User: What is the target?

Model: It is a Desulfurobacteriaceae protein annotated as a nitrilase/cyanide hydratase and apolipoprotein N-acyltransferase, possibly just one domain of it.

User: Here are its sequence and that of a 67-residue minibinder.

Target: MEGNSLKKSFKAYAVQFETVTGKFERNYSRFLTFLNLCEKGSLVVIPEVFLTGFYYEDIESAARFSERIVSELLEFSKGLELTLVYTVIEKINNKFFNSVQVIDKGRLLLSRPKIKLFAPMDEDKYFVAGSEKDLKLVETSIGVIAPVICFELRFSEIFLELLKNGAEIFTVSAQWGKARKEHWKVLTSARAIETQRFLVASNGIGEMAGNSIIVDPWGRILSSAGESEGIISGRIDLSVIKQVERKLPMGR

Starting binder: MNEELVKLFDEEAKKIKSAKELFRLYIKYRNKISSSTPDGKEALKELGKVLEDHMFEIAEKEEKKEK

This is the structural model for those sequences.
């Protein structure tokens, strides 16, 4: 009926700003200025470890701050009627994780650890990696969201597994470096094209490549950022998935 | 009515020193303004700009405390 149709079409946003490692309150305050720009009923995808950066000097403090802010985001997502996707440093049983979380209008629906850690940036020294059993997606008020974390973008088998399990919208939360900018640009579009699904990718800036992007199931770029701070948006209409599947059947 | 809500938000925001409380206040005022009318859309835009200005001030003060 009409309510179901409204849930199938909504704005998606990708936030692009510089997370300054260790400047927790500054990062949070900056993020909140972007959150106010988002319409009710929208999806908001946010960079990897947007609150703290990869703050290994005192990882316990990063985890504590992140936990506090998550409780505030539950309140704010309810008040603004938003679906949020981001990663945070999370402490569980005296171990630390880089966890992607999905909040849907005041409810924390999914939290899972990064399963492909990026060793050149020392993630394997400070975080515990998830396993393939941790690879999850979740049904939300706006559709089936399959969150992916930064380096995981390189692993097509992750996307194909999530697709098999019913993904409608892939999200990518990242801190993807400038040296690999062209890989970011190619991979984000390729993942949407190969799966015939929406993809919303949010990256940082500064030492990171920016180029946050929203791609539809046909590979059309609905919106893209350059390397400056900002927020991009595009309208997701989930009915496009079926249209694209009919247009080019892949036999899945 | 909407112009008055934006002015009231601005005045109350001047007294707030934390990003959390400022954003909580913003949500309160935002939820009183309908996004379905041109006047409401314009008011929401102005409300957001006022929020941004106050968030910038709070962020500057927090940076100075860290030094």

Where do they meet?

Model: The binder's second and third helices lie against two target helices, one carrying E25, L32, T33 and N36, the other E72, E75, F76 and L80. All structures and binding outcomes here are predictions, with no measurement behind them.

User: Take each mutant against the incumbent, the best design so far. Binder M55 packs against target L32 and T33. What does M55->A do?

Model: It is predicted to diminish binding sharply, leaving no reliable binding pose. Alanine is probably too short to cover that patch.

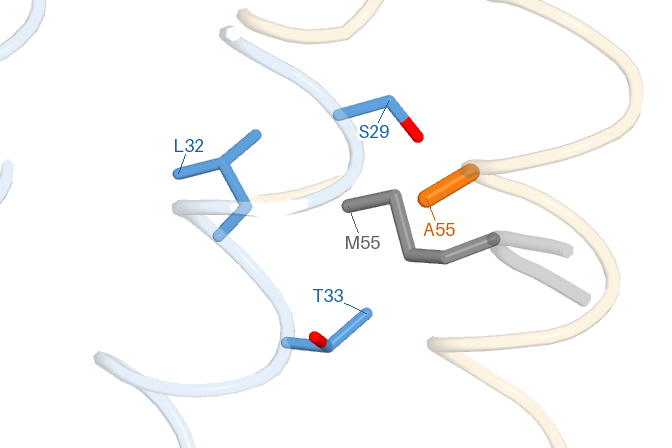
Binder M55->A near target S29, L32 and T33, with the old side chain gray, the new one orange and target residues blue. Dashes in these pictures mark polar contacts in a single prediction; the discussion ignores those that don't recur across predictions.

User: What about K20->R with M55->N? Binder K20 rests against target E72, and M55 against L32 and T33.

Model: The pair is predicted to diminish binding greatly, and no dependable complex emerges. Given the alanine result, I suspect the loss of methionine, though arginine may contribute.

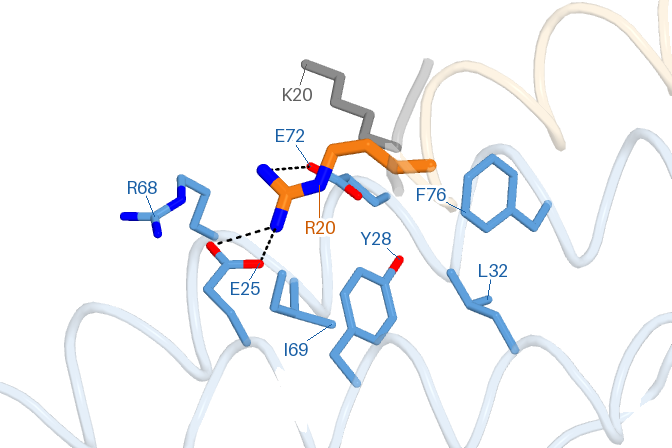
Binder K20->R among target residues including Y28, E72 and F76.

User: Binder E66 has no lasting contact with the target. How does E66->Q fare?

Model: Predicted binding is essentially unchanged. Glutamine only grazes target G22 and E25, probably too lightly to matter.

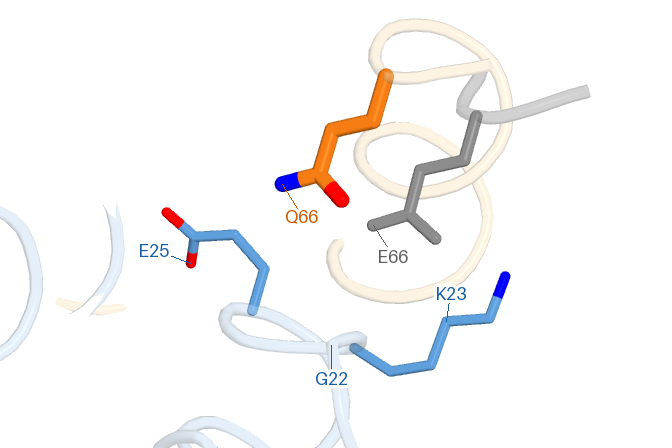
Binder E66->Q beside target G22, K23 and E25.

User: And K20->F with I58->V? Binder K20 touches target E72, while I58 makes no steady contact.

Model: This mutant is predicted to boost binding and becomes the incumbent, carrying both mutations forward. Binder F20 lies against target E72, E75 and F76, while V58 stays off the interface. The ring may help by covering more surface, but neither mutation is isolated.

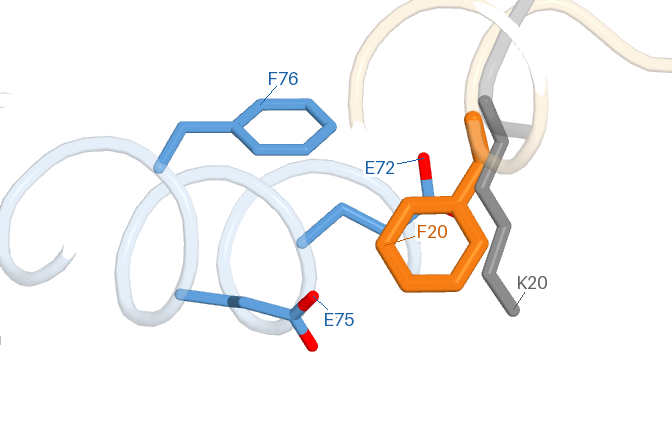
Binder K20->F beside target E72, E75 and F76.

User: Binder F23 nestles among target L32, L35, N36, F76 and L80, and binder Y26 packs against and hydrogen-bonds to N36. What happens with F23->W and Y26->F?

Model: Binding is predicted to diminish steeply, with no trustworthy pose. Tryptophan may overfill the hydrophobic site, and phenylalanine lacks tyrosine's hydrogen-bonding hydroxyl. Either could be responsible.

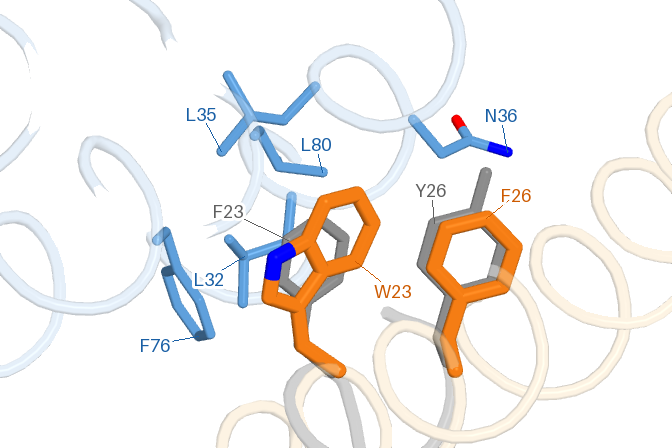
Binder F23->W and Y26->F with target L32, L35, N36, F76 and L80.

User: Consider F23->I with I27->V. Binder F23 fills that same site, and I27 leans on target F76 and L80.

Model: Together they are predicted to diminish binding severely, and the binder finds no convincing placement. Isoleucine branches close to the backbone and may fit poorly where the ring sat, but the mutations cannot be separated here.

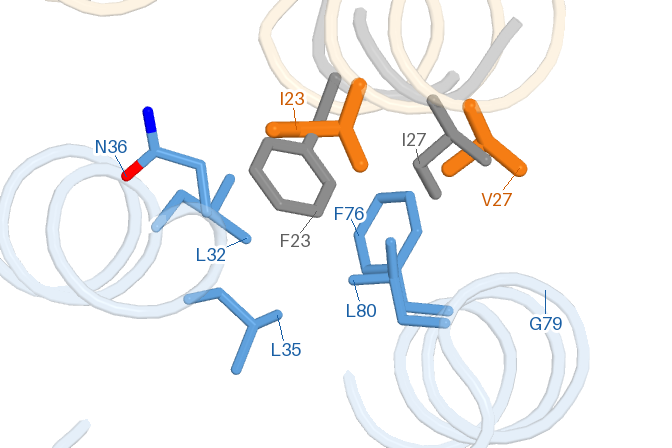
Binder F23->I and I27->V near target L32, L35, F76, G79 and L80.

User: How about F20->Y with F23->L? Binder F20 touches target E72, E75 and F76, and F23 spans the site from L32 to L80.

Model: Predicted binding holds about level, so the incumbent stays. Binder Y20 keeps target E72 and F76 and hydrogen-bonds to E75, while L23 reaches only L35 and F76. Binder Y26 loses its packing and backbone hydrogen bond with target N36. New packing, including binder A19 on target L32 and binder R24 on target F76, may compensate.

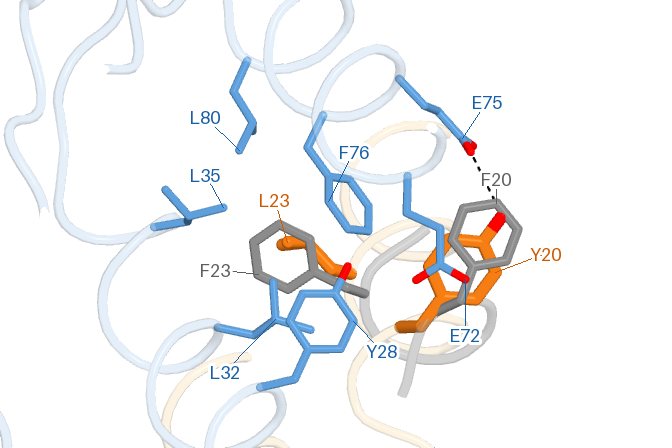
Binder F23->L and F20->Y near target L32, L35, E72, E75 and F76.

User: What of F20->K with A59->G? Binder F20 covers target E72, E75 and F76, and A59 brushes target R26 and S29.

Model: No real change in binding is predicted. Binder K20 retains only target E72, and G59 skims S29. Binder E60 gains a salt bridge to target R26, and binder E63 engages target K23 and F24. These may offset the lost ring, or the ring may matter less than it seemed.

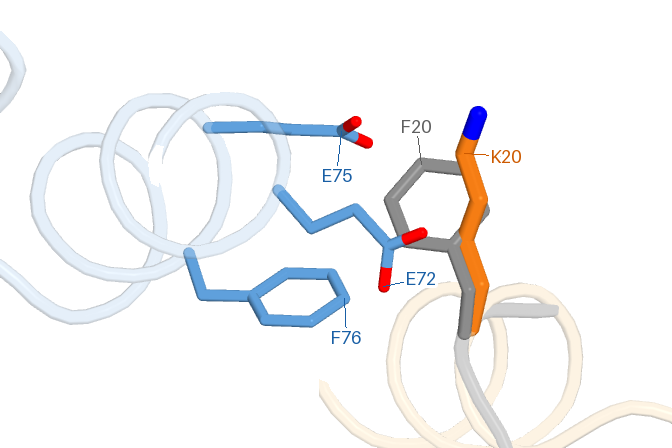
Binder F20->K beside target E72, E75 and F76.

User: Binder A19 sits against target Y28. What does A19->P do?

Model: It leaves predicted binding much as it is. Proline lightly touches target E25, Y28 and L32. It often disrupts helices, but is probably tolerated this near the start of one.

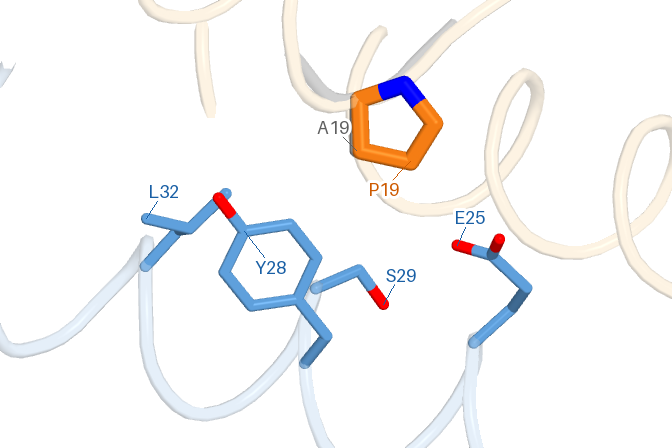
Binder A19->P near target E25, Y28, S29 and L32.

User: And Y26->R with L51->W? Both binder residues pack against target N36, and Y26 hydrogen-bonds to its side chain and backbone.

Model: This combination is predicted to diminish binding. The binder's new arginine still packs against and bonds to target N36 but misses its backbone, while W51 touches T33 and N36. Binder R30 loses target C38 and L80, and binder M55 loses T33. The new side chains may be nudging their neighbors out of place.

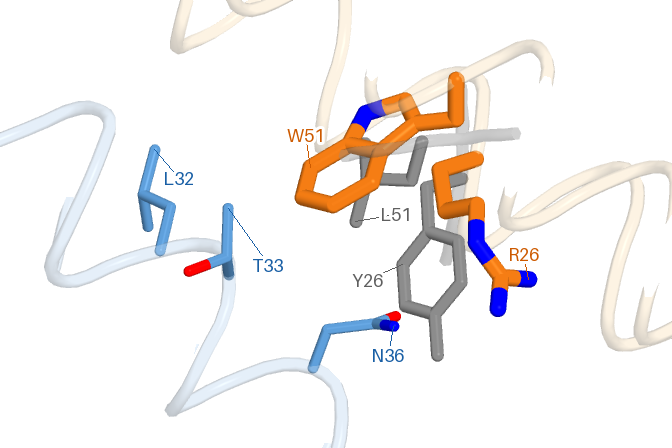
Binder L51->W and Y26->R beside target L32, T33 and N36.

User: What about I27->V alone? Binder I27 contacts target F76 and L80.

Model: It is predicted to boost binding, and joins the incumbent. Valine packs against target G79 and L80, so the smaller side chain may let the helices settle together more comfortably. This also makes F23->I the likelier culprit in their earlier pairing.

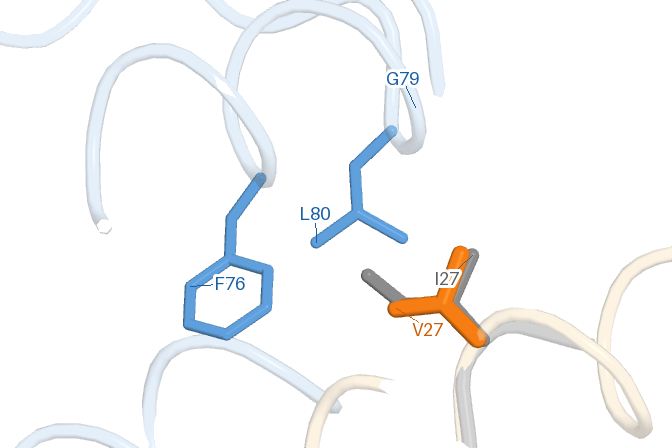
Binder I27->V beside target F76, G79 and L80.

User: Binder M55 now touches target S29, L32 and T33. How does M55->Q do?

Model: The substitution is predicted to diminish binding. Glutamine keeps only target T33, and binder Y26 loses its hydrogen bond to the side chain of target N36. Though close to methionine in length, glutamine has a polar tip that probably suits L32 poorly.

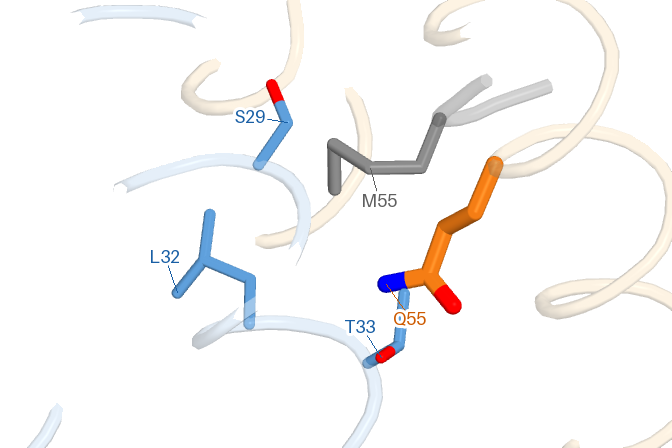
Binder M55->Q near target S29, L32 and T33.

User: Take F20->K with M55->A. Binder F20 meets target E72, E75 and F76, and M55 meets S29, L32 and T33.

Model: Binding is predicted to diminish drastically, with no credible pose. M55->A does the same by itself in the starting design, whereas F20->K is tolerated alongside A59->G, so alanine is the likely cause.

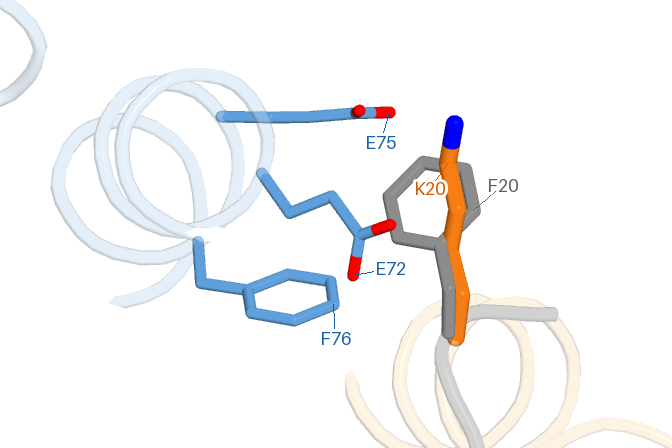
Binder F20->K with target E72, E75 and F76.

User: Binder R24 forms a salt bridge with target E75, and binder E52 rests on target T33. What about R24->E with E52->A?

Model: These are predicted to diminish binding heavily, and the complex has no well-defined arrangement. Glutamate would repel target E75, while alanine offers T33 less surface. The charge reversal is a plausible cause but is not isolated.

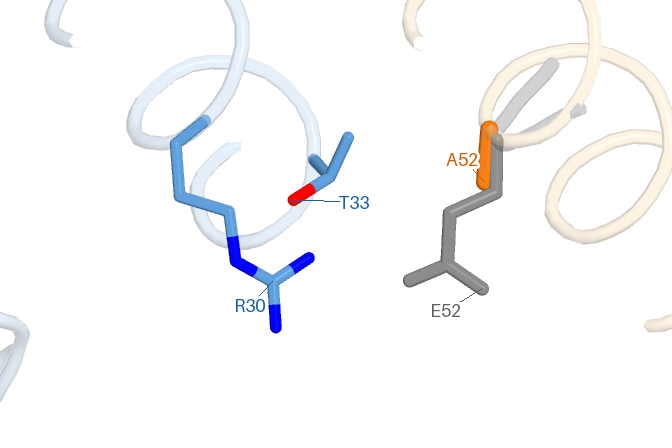
Binder E52->A near target R30 and T33, with the mutant superimposed on the incumbent's pose.

User: And F23->Y with Y26->F? Binder F23 sits among target L32, L35, N36, F76 and L80, and Y26 bonds to and packs against N36.

Model: This swap is predicted to diminish binding by a wide margin. Binder Y23 keeps the same partners and bonds to the backbone of target N36, while F26 only packs against N36. Binder V27 loses target G79, and binder R30 loses C38 and L80. Burying a hydroxyl may be costly, but Y26->F also appears in the tryptophan mutant and could explain both results.

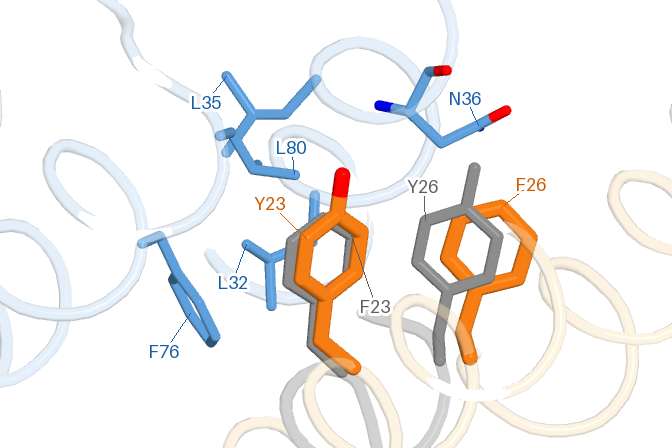
Binder F23->Y and Y26->F among target L32, L35, N36, F76 and L80.

User: What about E52->L with A59->Q? Binder E52 packs against target T33, and A59 just reaches target R26 and S29.

Model: The pair is predicted to boost binding, so both enter the incumbent. Binder L52 stays on target T33, Q59 grazes target S29 and R30, and binder Y26 loses its bond to the side chain of target N36. Leucine may suit threonine's methyl group, but the contacts do not clearly explain the gain.

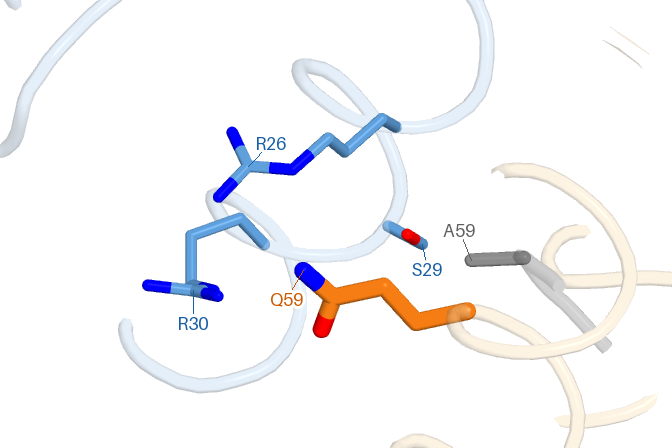
Binder A59->Q beside target R26, S29 and R30.

User: How do L51->Y and E62->V fare? Binder L51 touches target N36. Binder E62 hydrogen-bonds to target S29 and lies against the like-charged E25.

Model: They are predicted to boost binding, and this mutant becomes the incumbent. Binder Y51 keeps target N36 and bonds to the backbone of L32, while V62 packs against target E25 and R26. Binder Q59 now packs against target R30 and binder E66 bonds to the backbone of target R26, though binder M55 loses target S29. Tyrosine's hydrogen bond and relief of charge repulsion could each help.

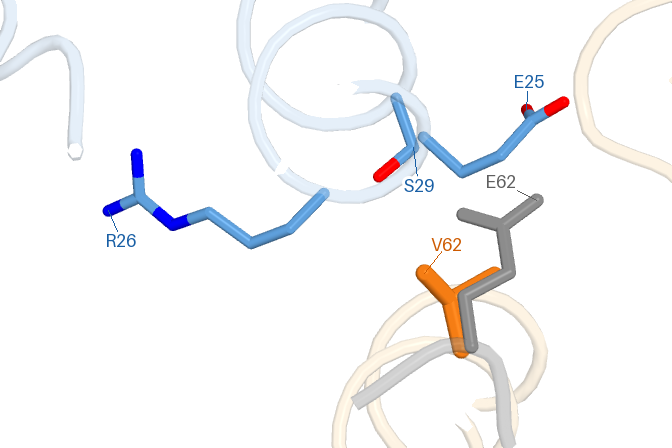
Binder E62->V near target E25, R26 and S29.

User: Which design is best overall?

Model: That incumbent, carrying K20->F, I27->V, L51->Y, E52->L, I58->V, A59->Q and E62->V. Together they are predicted to boost binding greatly over the start, with a confidently modelled interface.

Final binder: MNEELVKLFDEEAKKIKSAFELFRLYVKYRNKISSSTPDGKEALKELGKVYLDHMFEVQEKVEKKEK

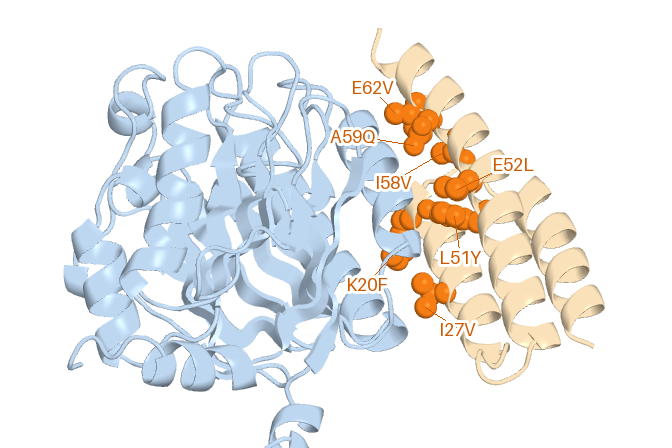
The whole final complex, with the target pale blue, the binder pale orange and side chains that differ from the start as orange spheres.

User: What does this target want from a binder?

Model: The predictions favor a hydrophobic core, with binder F23 among target L32, L35, F76 and L80, binder M55 across L32 and T33, and a small valine at binder 27 against target G79 and L80. Leucine is tolerated at binder 23 alongside Y20.

Around the core, they favor binder Y26 and R30 bonding to the target backbone at N36 and C38, and binder R24 pairing with target E75. Binder Y51, L52, Q59 and V62 line the target helix from E25 to N36, but arrive in pairs, so individual credit is uncertain. Binder positions 19, 20 and 66 look more forgiving.

The predictions most clearly disfavor short or polar replacements for binder M55. On evidence from paired mutations only, they also argue against tryptophan, tyrosine or isoleucine at binder 23, replacing Y26, tryptophan at 51, and an acidic side chain at 24 facing target E75.